The binder covered a largely nonpolar surface of a tail fiber assembly protein from Enterobacterales. Aromatic and aliphatic side chains from the target's strands and adjoining helices formed its center, with charged groups at the edge.

Target sequence: MNYFYSGSTNAFYPEELREVYEMAGTWPDDAFKVEANIADKFMQTPPAGKWRIADGDGLPAWGDIPPLTHEQITANAMQQKTMLLAEASAVIGPLKDASDGGYIDDADRPKLIAWQKYRYDLTKVDPAKPVWPQKPTE

Starting binder sequence: SNEKIMEALKEAILAIPGGAKAFIEAAKKLKKAIEEEEDISEEDKEMIRLIDKFLEKYKKEGDVSKEERERVMNEVTELFMRKVRKEERQQ

The two are predicted to dock like this:
């Protein structure tokens, strides 16, 4: 079976499906016929830590899987901060009510203080350079 | 059979320009054709996984772009080609 490769889509196409892709309007303009050994090499499971990329000449190659971008890392940290603040507020709420009402158990006073400090420390976390405070155990 | 999967593949590719709903129906038919294999290959399992992930995205978001439909079909077609080549080498 003859194969084609497109650098713009980073994909292989069998000749048998060419007409169908053309009828759908999705056959890549840059598709070119490749030797069977090239198709075999680059359609297999990638080596560890690699994925298939198109090189500068539009040929298949193994490239390193890229690390998360700074924007992705920052977004993940923002989501984490929001989740941890909500969790802390859920723990603090009933304890604060009991404290304000004068009926909090003595064993719970240190817990309320620890969670209030933790929540305050969370508000200061910079998502671009996060340094997470340690969650209270009790 | 591979022939049944190939026909379903062709139908799904042809559905790409027809919009998300038409494509989703073709993708479900393709999944069914793969699931009817007597001996489910590793490639068959991965094709099903990719289709299921795509169907779940549509269910959650209510739409999928033409580029997303193209990408999933390229991935599924490549897995099918891998399956066919392995079977040809065993014969």
């Amino acid at each position: 079976m003859n194969y084609f490769y497109s650098g713009s889509t980073n994909a292989f196409y069998p000749e048998e499906l060419r007409e169908v892709y053309e009828m759908a309007g999705t056959w890549p303009d840059d598709a070119f016929k490749v030797e069977a050994n090239i198709a075999d090499k680059f359609m297999q499971t990638p080596p560890a830590g690699k994925w298939r990329i198109a090189d500068g000449d539009g040929l298949p190659a193994w490239g390193d899987i890229p690390p998360l971008t700074h924007e992705q890392i920052t977004a993940n940290a923002m989501q984490q901060k929001t989740m941890l603040l909500a969790e802390a507020s859920a723990v603090i709420g009933p304890l604060k009510d009991a404290s304000d009402g004068g009926y909090i158990d003595d064993a719970d006073r240190p817990k309320l203080i620890a969670w209030q400090k933790y929540r305050y420390d969370l508000t200061k976390v910079d998502p671009a350079k996060p340094v997470w405070p340690q969650k209270p155990t009790e | 059979s591979n022939e049944k999967i190939m026909e379903a593949l062709k139908e799904a590719i042809l559905a790409i320009p027809g919009g998300a709903k038409a494509f989703i129906e073709a993708a479900k038919k393709l999944k069914k054709a793969i699931e009817e294999e007597e001996d489910i290959s590793e490639e068959d399992k991965e094709m099903i996984r990719l289709i299921d992930k795509f169907l779940e995205k549509y269910k959650k978001e209510g739409d999928v772009s033409k580029e997303e439909r193209e990408r999933v079909m390229n991935e599924v077609t490549e897995l099918f080609m891998r399956k066919v080549r392995k079977e040809e080498r065993q014969q």

All structures and binding changes came from a computational assessment of predicted interfaces, and none was measured. Binder helix 1 lay against target Leu17, Val20 and Tyr21, while helix 4 crossed target residues Ala11 to Pro14 and reached Asp40, Met43 and Arg52. Each trial was compared with the parent sequence, meaning the best design up to that point.

In trial 1, the T77V+R89K variant was predicted to bind more tightly than the parent sequence. Binder Thr77 had touched target Pro14 and hydrogen-bonded to Tyr21. Valine gave up that bond but contacted both Pro14 and Leu17, suggesting that a nonpolar side chain suited this patch. Binder Lys89 kept arginine's salt bridge to target Asp40. Neither mutation was tested alone, and both were carried forward.

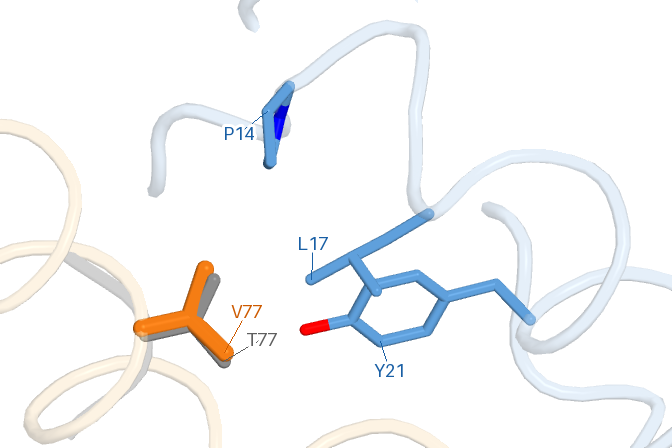
T77V beside target Pro14, Leu17 and Tyr21, with the old side chain gray, the new one orange and target residues blue. Only one of the repeated predictions is pictured each time, with dashes for its possible hydrogen bonds; the description keeps to bonds found in a majority of the models.

Given N74K+R85M in trial 2, the model expected greatly diminished binding. Binder Lys74 still lay against target Ala11 and Tyr13 but lost asparagine's hydrogen bond to Tyr13, possibly leaving a charge poorly solvated. Binder Met85 exchanged arginine's salt bridge to target Asp40 for packing against Tyr3, Ala39, Asp40 and Met43. This trial alone could not apportion the loss.

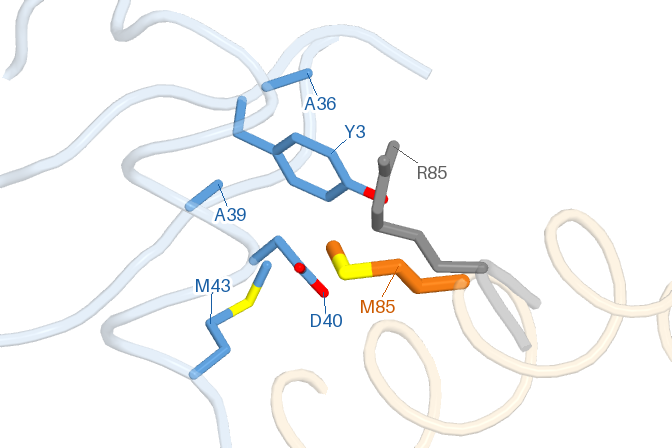
R85M among target Tyr3, Ala39, Asp40 and Met43.

In trial 3, the computed outcome of M73W+K89Y was negative for binding. Binder Met73 had only grazed target Tyr21, and tryptophan found no lasting contact. Binder Tyr89 replaced the salt bridge to target Asp40 with a hydrogen bond, so lost charge pairing was a plausible cause.

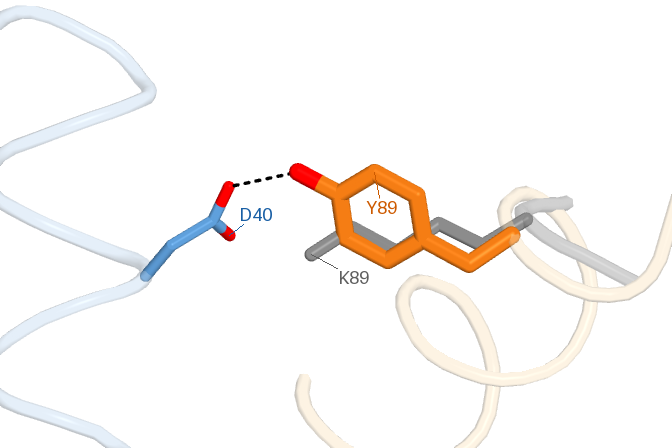
K89Y next to target Asp40.

For I13T+P17F in trial 4, the predicted effect on binding was unfavorable. Binder Ile13 had spanned target Leu17, Val20 and Tyr21, whereas the smaller, more polar threonine reached only the last two. Binder Phe17, despite its size, touched only target Ala24, as proline had. On helix 4, binder Asn74 also lost its contacts with target Ala11 and Tyr13.

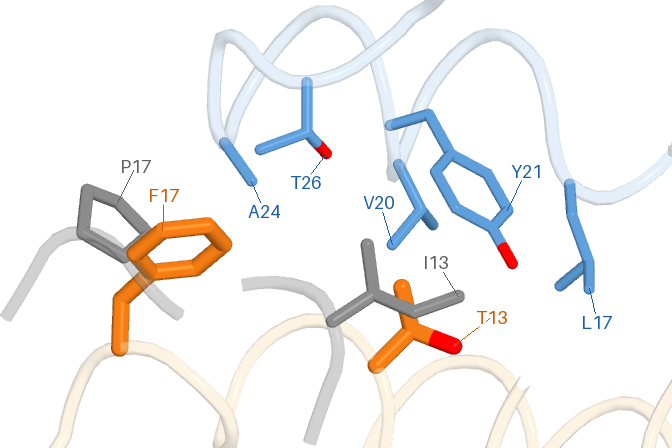
I13T+P17F facing target Leu17, Val20, Tyr21 and Ala24.

In trial 5, there was reason to expect that V77I+E78N weakened binding. Binder Ile77 added target Tyr21 to valine's contacts. Binder Asn78 stayed against target Met43 but, being neutral, could not keep glutamate's salt bridge to Arg52. That loss may have outweighed the added packing, although isoleucine could itself have fitted less well.

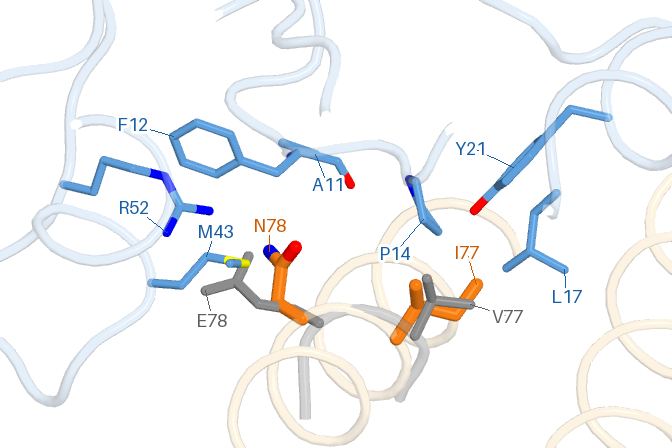
V77I+E78N with target Pro14, Leu17, Tyr21, Met43 and Arg52.

The N74Q+R85M variant of trial 6 was predicted to bind more tightly than the parent sequence. Binder Gln74 kept contact with target Ala11 but no longer touched or hydrogen-bonded to Tyr13. Binder Met85 again traded a salt bridge for broad packing on target Tyr3, Ala39, Asp40 and Met43, which plausibly suited its flexible, nonpolar chain. This variant differed from that of trial 2 only at position 74, so the earlier loss pointed to lysine. Both mutations joined the parent sequence.

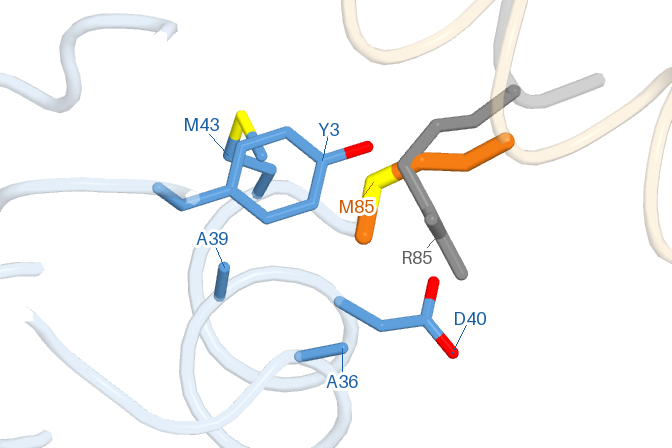
R85M beside target Tyr3, Ala36, Ala39, Asp40 and Met43.

With E67K+E78D in trial 7, the model expected diminished binding. Binder Glu67 had only brushed target His70, and lysine made no stable contact. Binder Asp78 retained glutamate's charge but was one methylene shorter, apparently too short to maintain the packing on target Met43 or the salt bridge to Arg52.

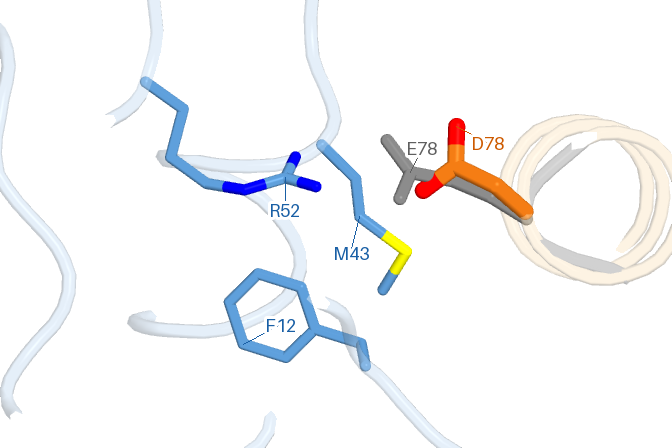
E78D near target Phe12, Met43 and Arg52.

In trial 8, I13L+E78D was computed to be negative for binding. Binder Leu13 preserved isoleucine's contacts with target Leu17, Val20 and Tyr21. Binder Asp78 again lost the salt bridge and only skimmed target Phe12 and Arg52, making it the likelier cause.

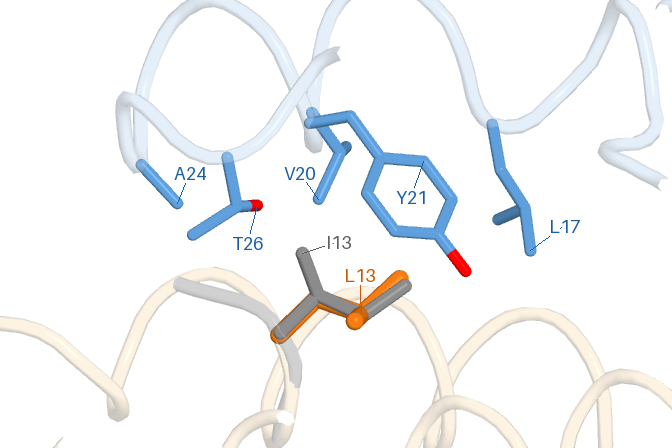
I13L against target Leu17, Val20 and Tyr21.

The modelled effect of I13T+R82Y on binding in trial 9 was unfavorable. Binder Thr13 once more fell short of target Leu17. Binder Arg82 had both packed against target Met43 and hydrogen-bonded to its backbone; tyrosine lay against Met43 and Gln44 without that bond. Either change could have been responsible, and a new hydrogen bond from binder Glu78 to the backbone of target Phe12 evidently did not compensate.

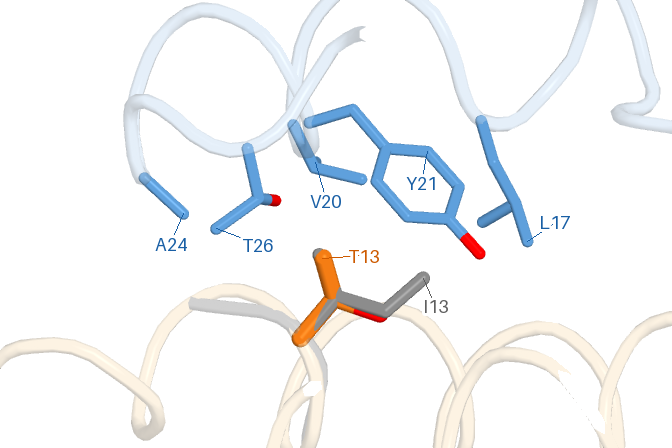
I13T opposite target Leu17, Val20 and Tyr21.

In trial 10, R71N+M81W was expected to make binding much weaker. Binder Asn71 kept arginine's packing and hydrogen bond with target His70. Binder Met81 had nestled among target Tyr3, Phe12, Tyr13, Pro14 and Met43. Tryptophan hydrogen-bonded to Tyr3 but left Phe12, Tyr13 and Met43 for Glu16 and Leu17, while binder Glu78 and Arg82 also lost their packing on target Met43. The rigid indole probably could not fit where methionine had.

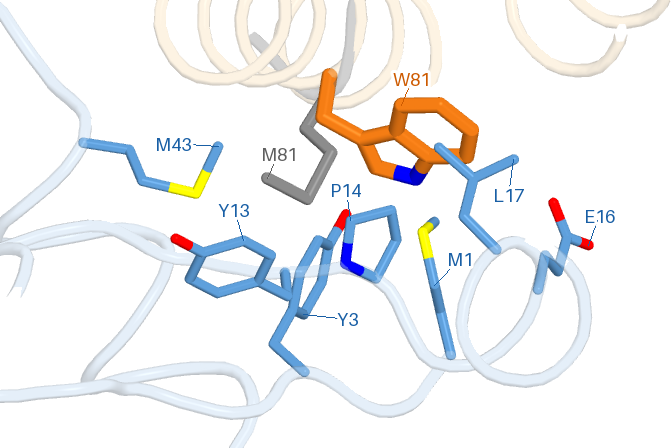
M81W amid target Tyr3, Tyr13, Pro14, Glu16, Leu17 and Met43.

In trial 11, the E67Y+E78D variant was predicted to bind less tightly than the parent sequence. Binder Tyr67 lost glutamate's marginal contact with target His70, and binder Asp78 scarcely reached target Met43 and Arg52. Aspartate had now accompanied a loss alongside three different mutations, strengthening the inference that position 78 needed glutamate's length.

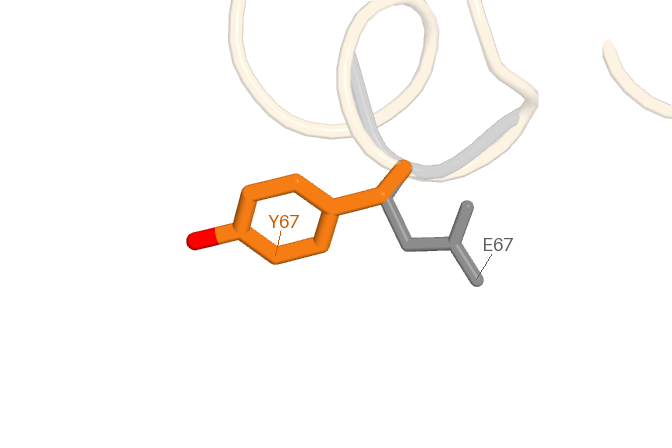
E67Y with the old binder laid onto the new pose and no target residue close enough to draw.

Given K10E+E70V in trial 12, the model expected essentially unaltered binding. Binder Glu10 rested on target Leu17 and Val20 as lysine had, suggesting that the aliphatic stem mattered more than the charge. Binder Val70 loosened glutamate's contact with target Thr26 at no evident net cost. The parent sequence was retained.

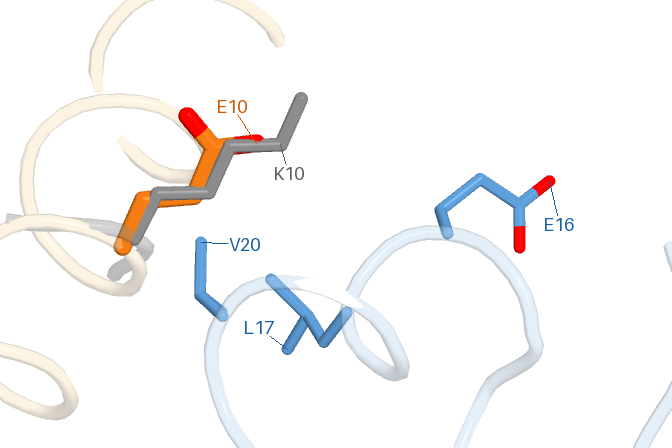
K10E alongside target Glu16, Leu17 and Val20.

In trial 13, the computed outcome of E67Q+R71A was about flat for binding. Neither new side chain held onto the target, and binder Arg71's hydrogen bond and packing with target His70 disappeared. That peripheral contact therefore seemed to contribute little. Neither mutation was kept.

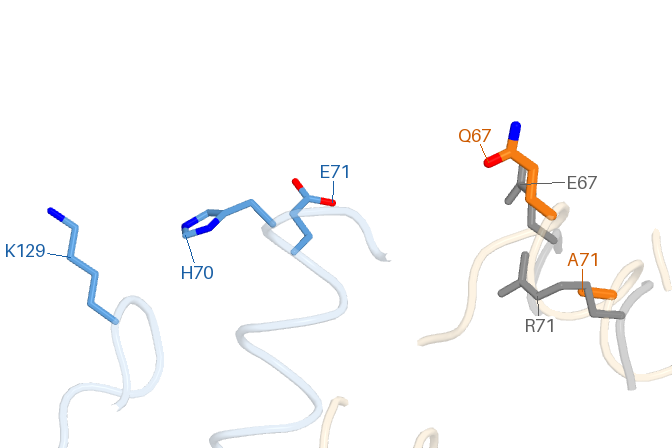
E67Q+R71A near target His70, Glu71 and Lys129.

For E3K+D39E in trial 14, the predicted effect on binding was roughly null. Binder positions 3, in helix 1, and 39, in a loop, had no persistent target contact before or after, consistent with that result. The parent sequence stayed in place.

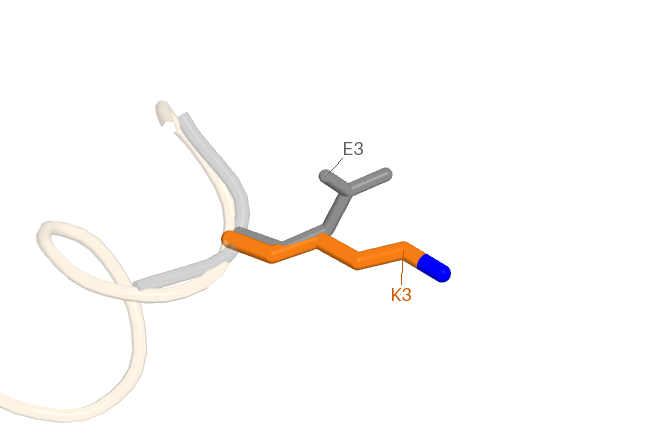
E3K, with no target residue near enough to be drawn.

In trial 15, there was reason to expect that R71W+M85D made binding weaker. Binder Trp71 still touched target His70 but lost the hydrogen bond. Binder Asp85 hydrogen-bonded to target Tyr3, yet gave up methionine's packing and set a negative charge close to target Asp40. Since position 71 had tolerated alanine, repulsion and lost packing at position 85 were the likelier explanation.

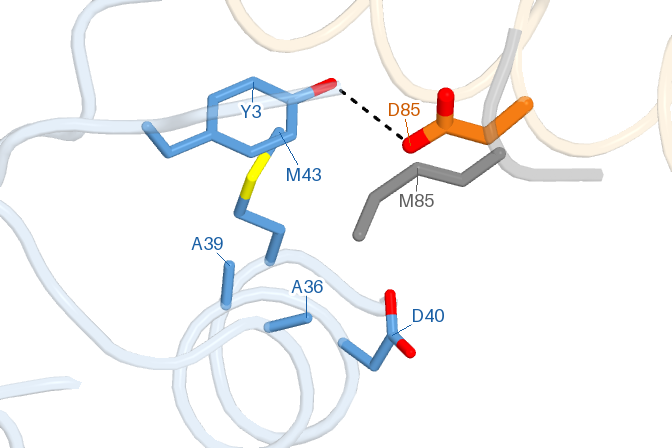
M85D among target Tyr3, Ala39, Asp40 and Met43.

The I13V+L14F variant of trial 16 was predicted to bind about as well as the parent sequence and was not adopted. Binder Phe14 kept leucine's contact with target Met23 but not with Val20. Binder Val13 retained target Val20 and Tyr21 and lost Leu17, just as threonine had. That lost contact alone therefore did not explain trials 4 and 9, where threonine's polarity or the accompanying mutations may have mattered.

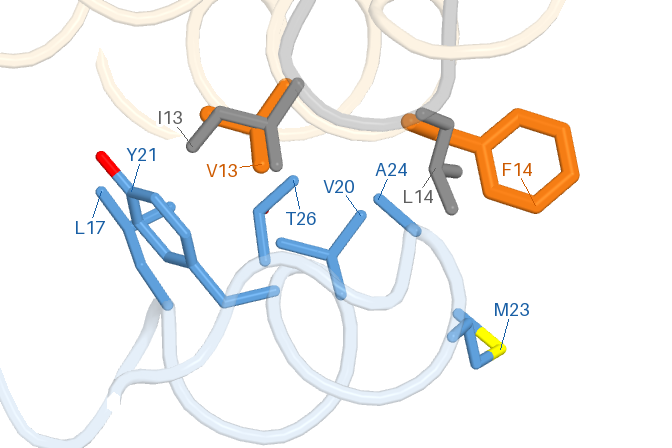
I13V+L14F facing target Leu17, Val20, Tyr21 and Met23.

The best design overall came from trial 6 and carried N74Q+T77V+R85M+R89K. It was predicted to bind far better than the starting design, through a confidently modelled interface.

Final binder sequence: SNEKIMEALKEAILAIPGGAKAFIEAAKKLKKAIEEEEDISEEDKEMIRLIDKFLEKYKKEGDVSKEERERVMQEVVELFMRKVMKEEKQQ

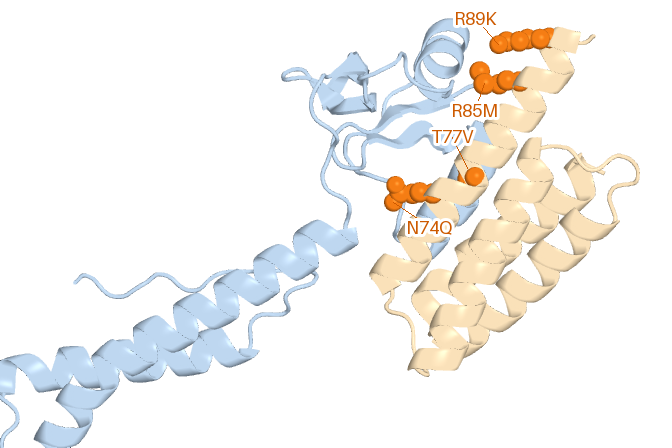
The final complex, with the target pale blue, the binder pale orange and the side chains of N74Q+T77V+R85M+R89K as orange spheres.

The predictions favored a nonpolar center on binder helix 4: Val77 on target Pro14 and Leu17, a flexible Met81 among the target's aromatic residues, and Met85 against target Tyr3, Ala39 and Met43. Around it they favored a neutral Gln74 and long polar side chains, with binder Glu78 reaching target Arg52, binder Arg82 bonding to the backbone of target Met43, and binder Lys89 pairing with target Asp40. On helix 1, they favored an aliphatic residue at position 13 over target Val20 and Tyr21, while binder positions 10, 70 and 71 appeared more tolerant. Because mutations came in pairs, most of these assignments remained inferences. With that limit, the predictions argued against lysine at 74, a shortened side chain at 78, a bulky ring at 81 and an acid at 85, and less clearly against threonine at 13 or tyrosine at 82 or 89.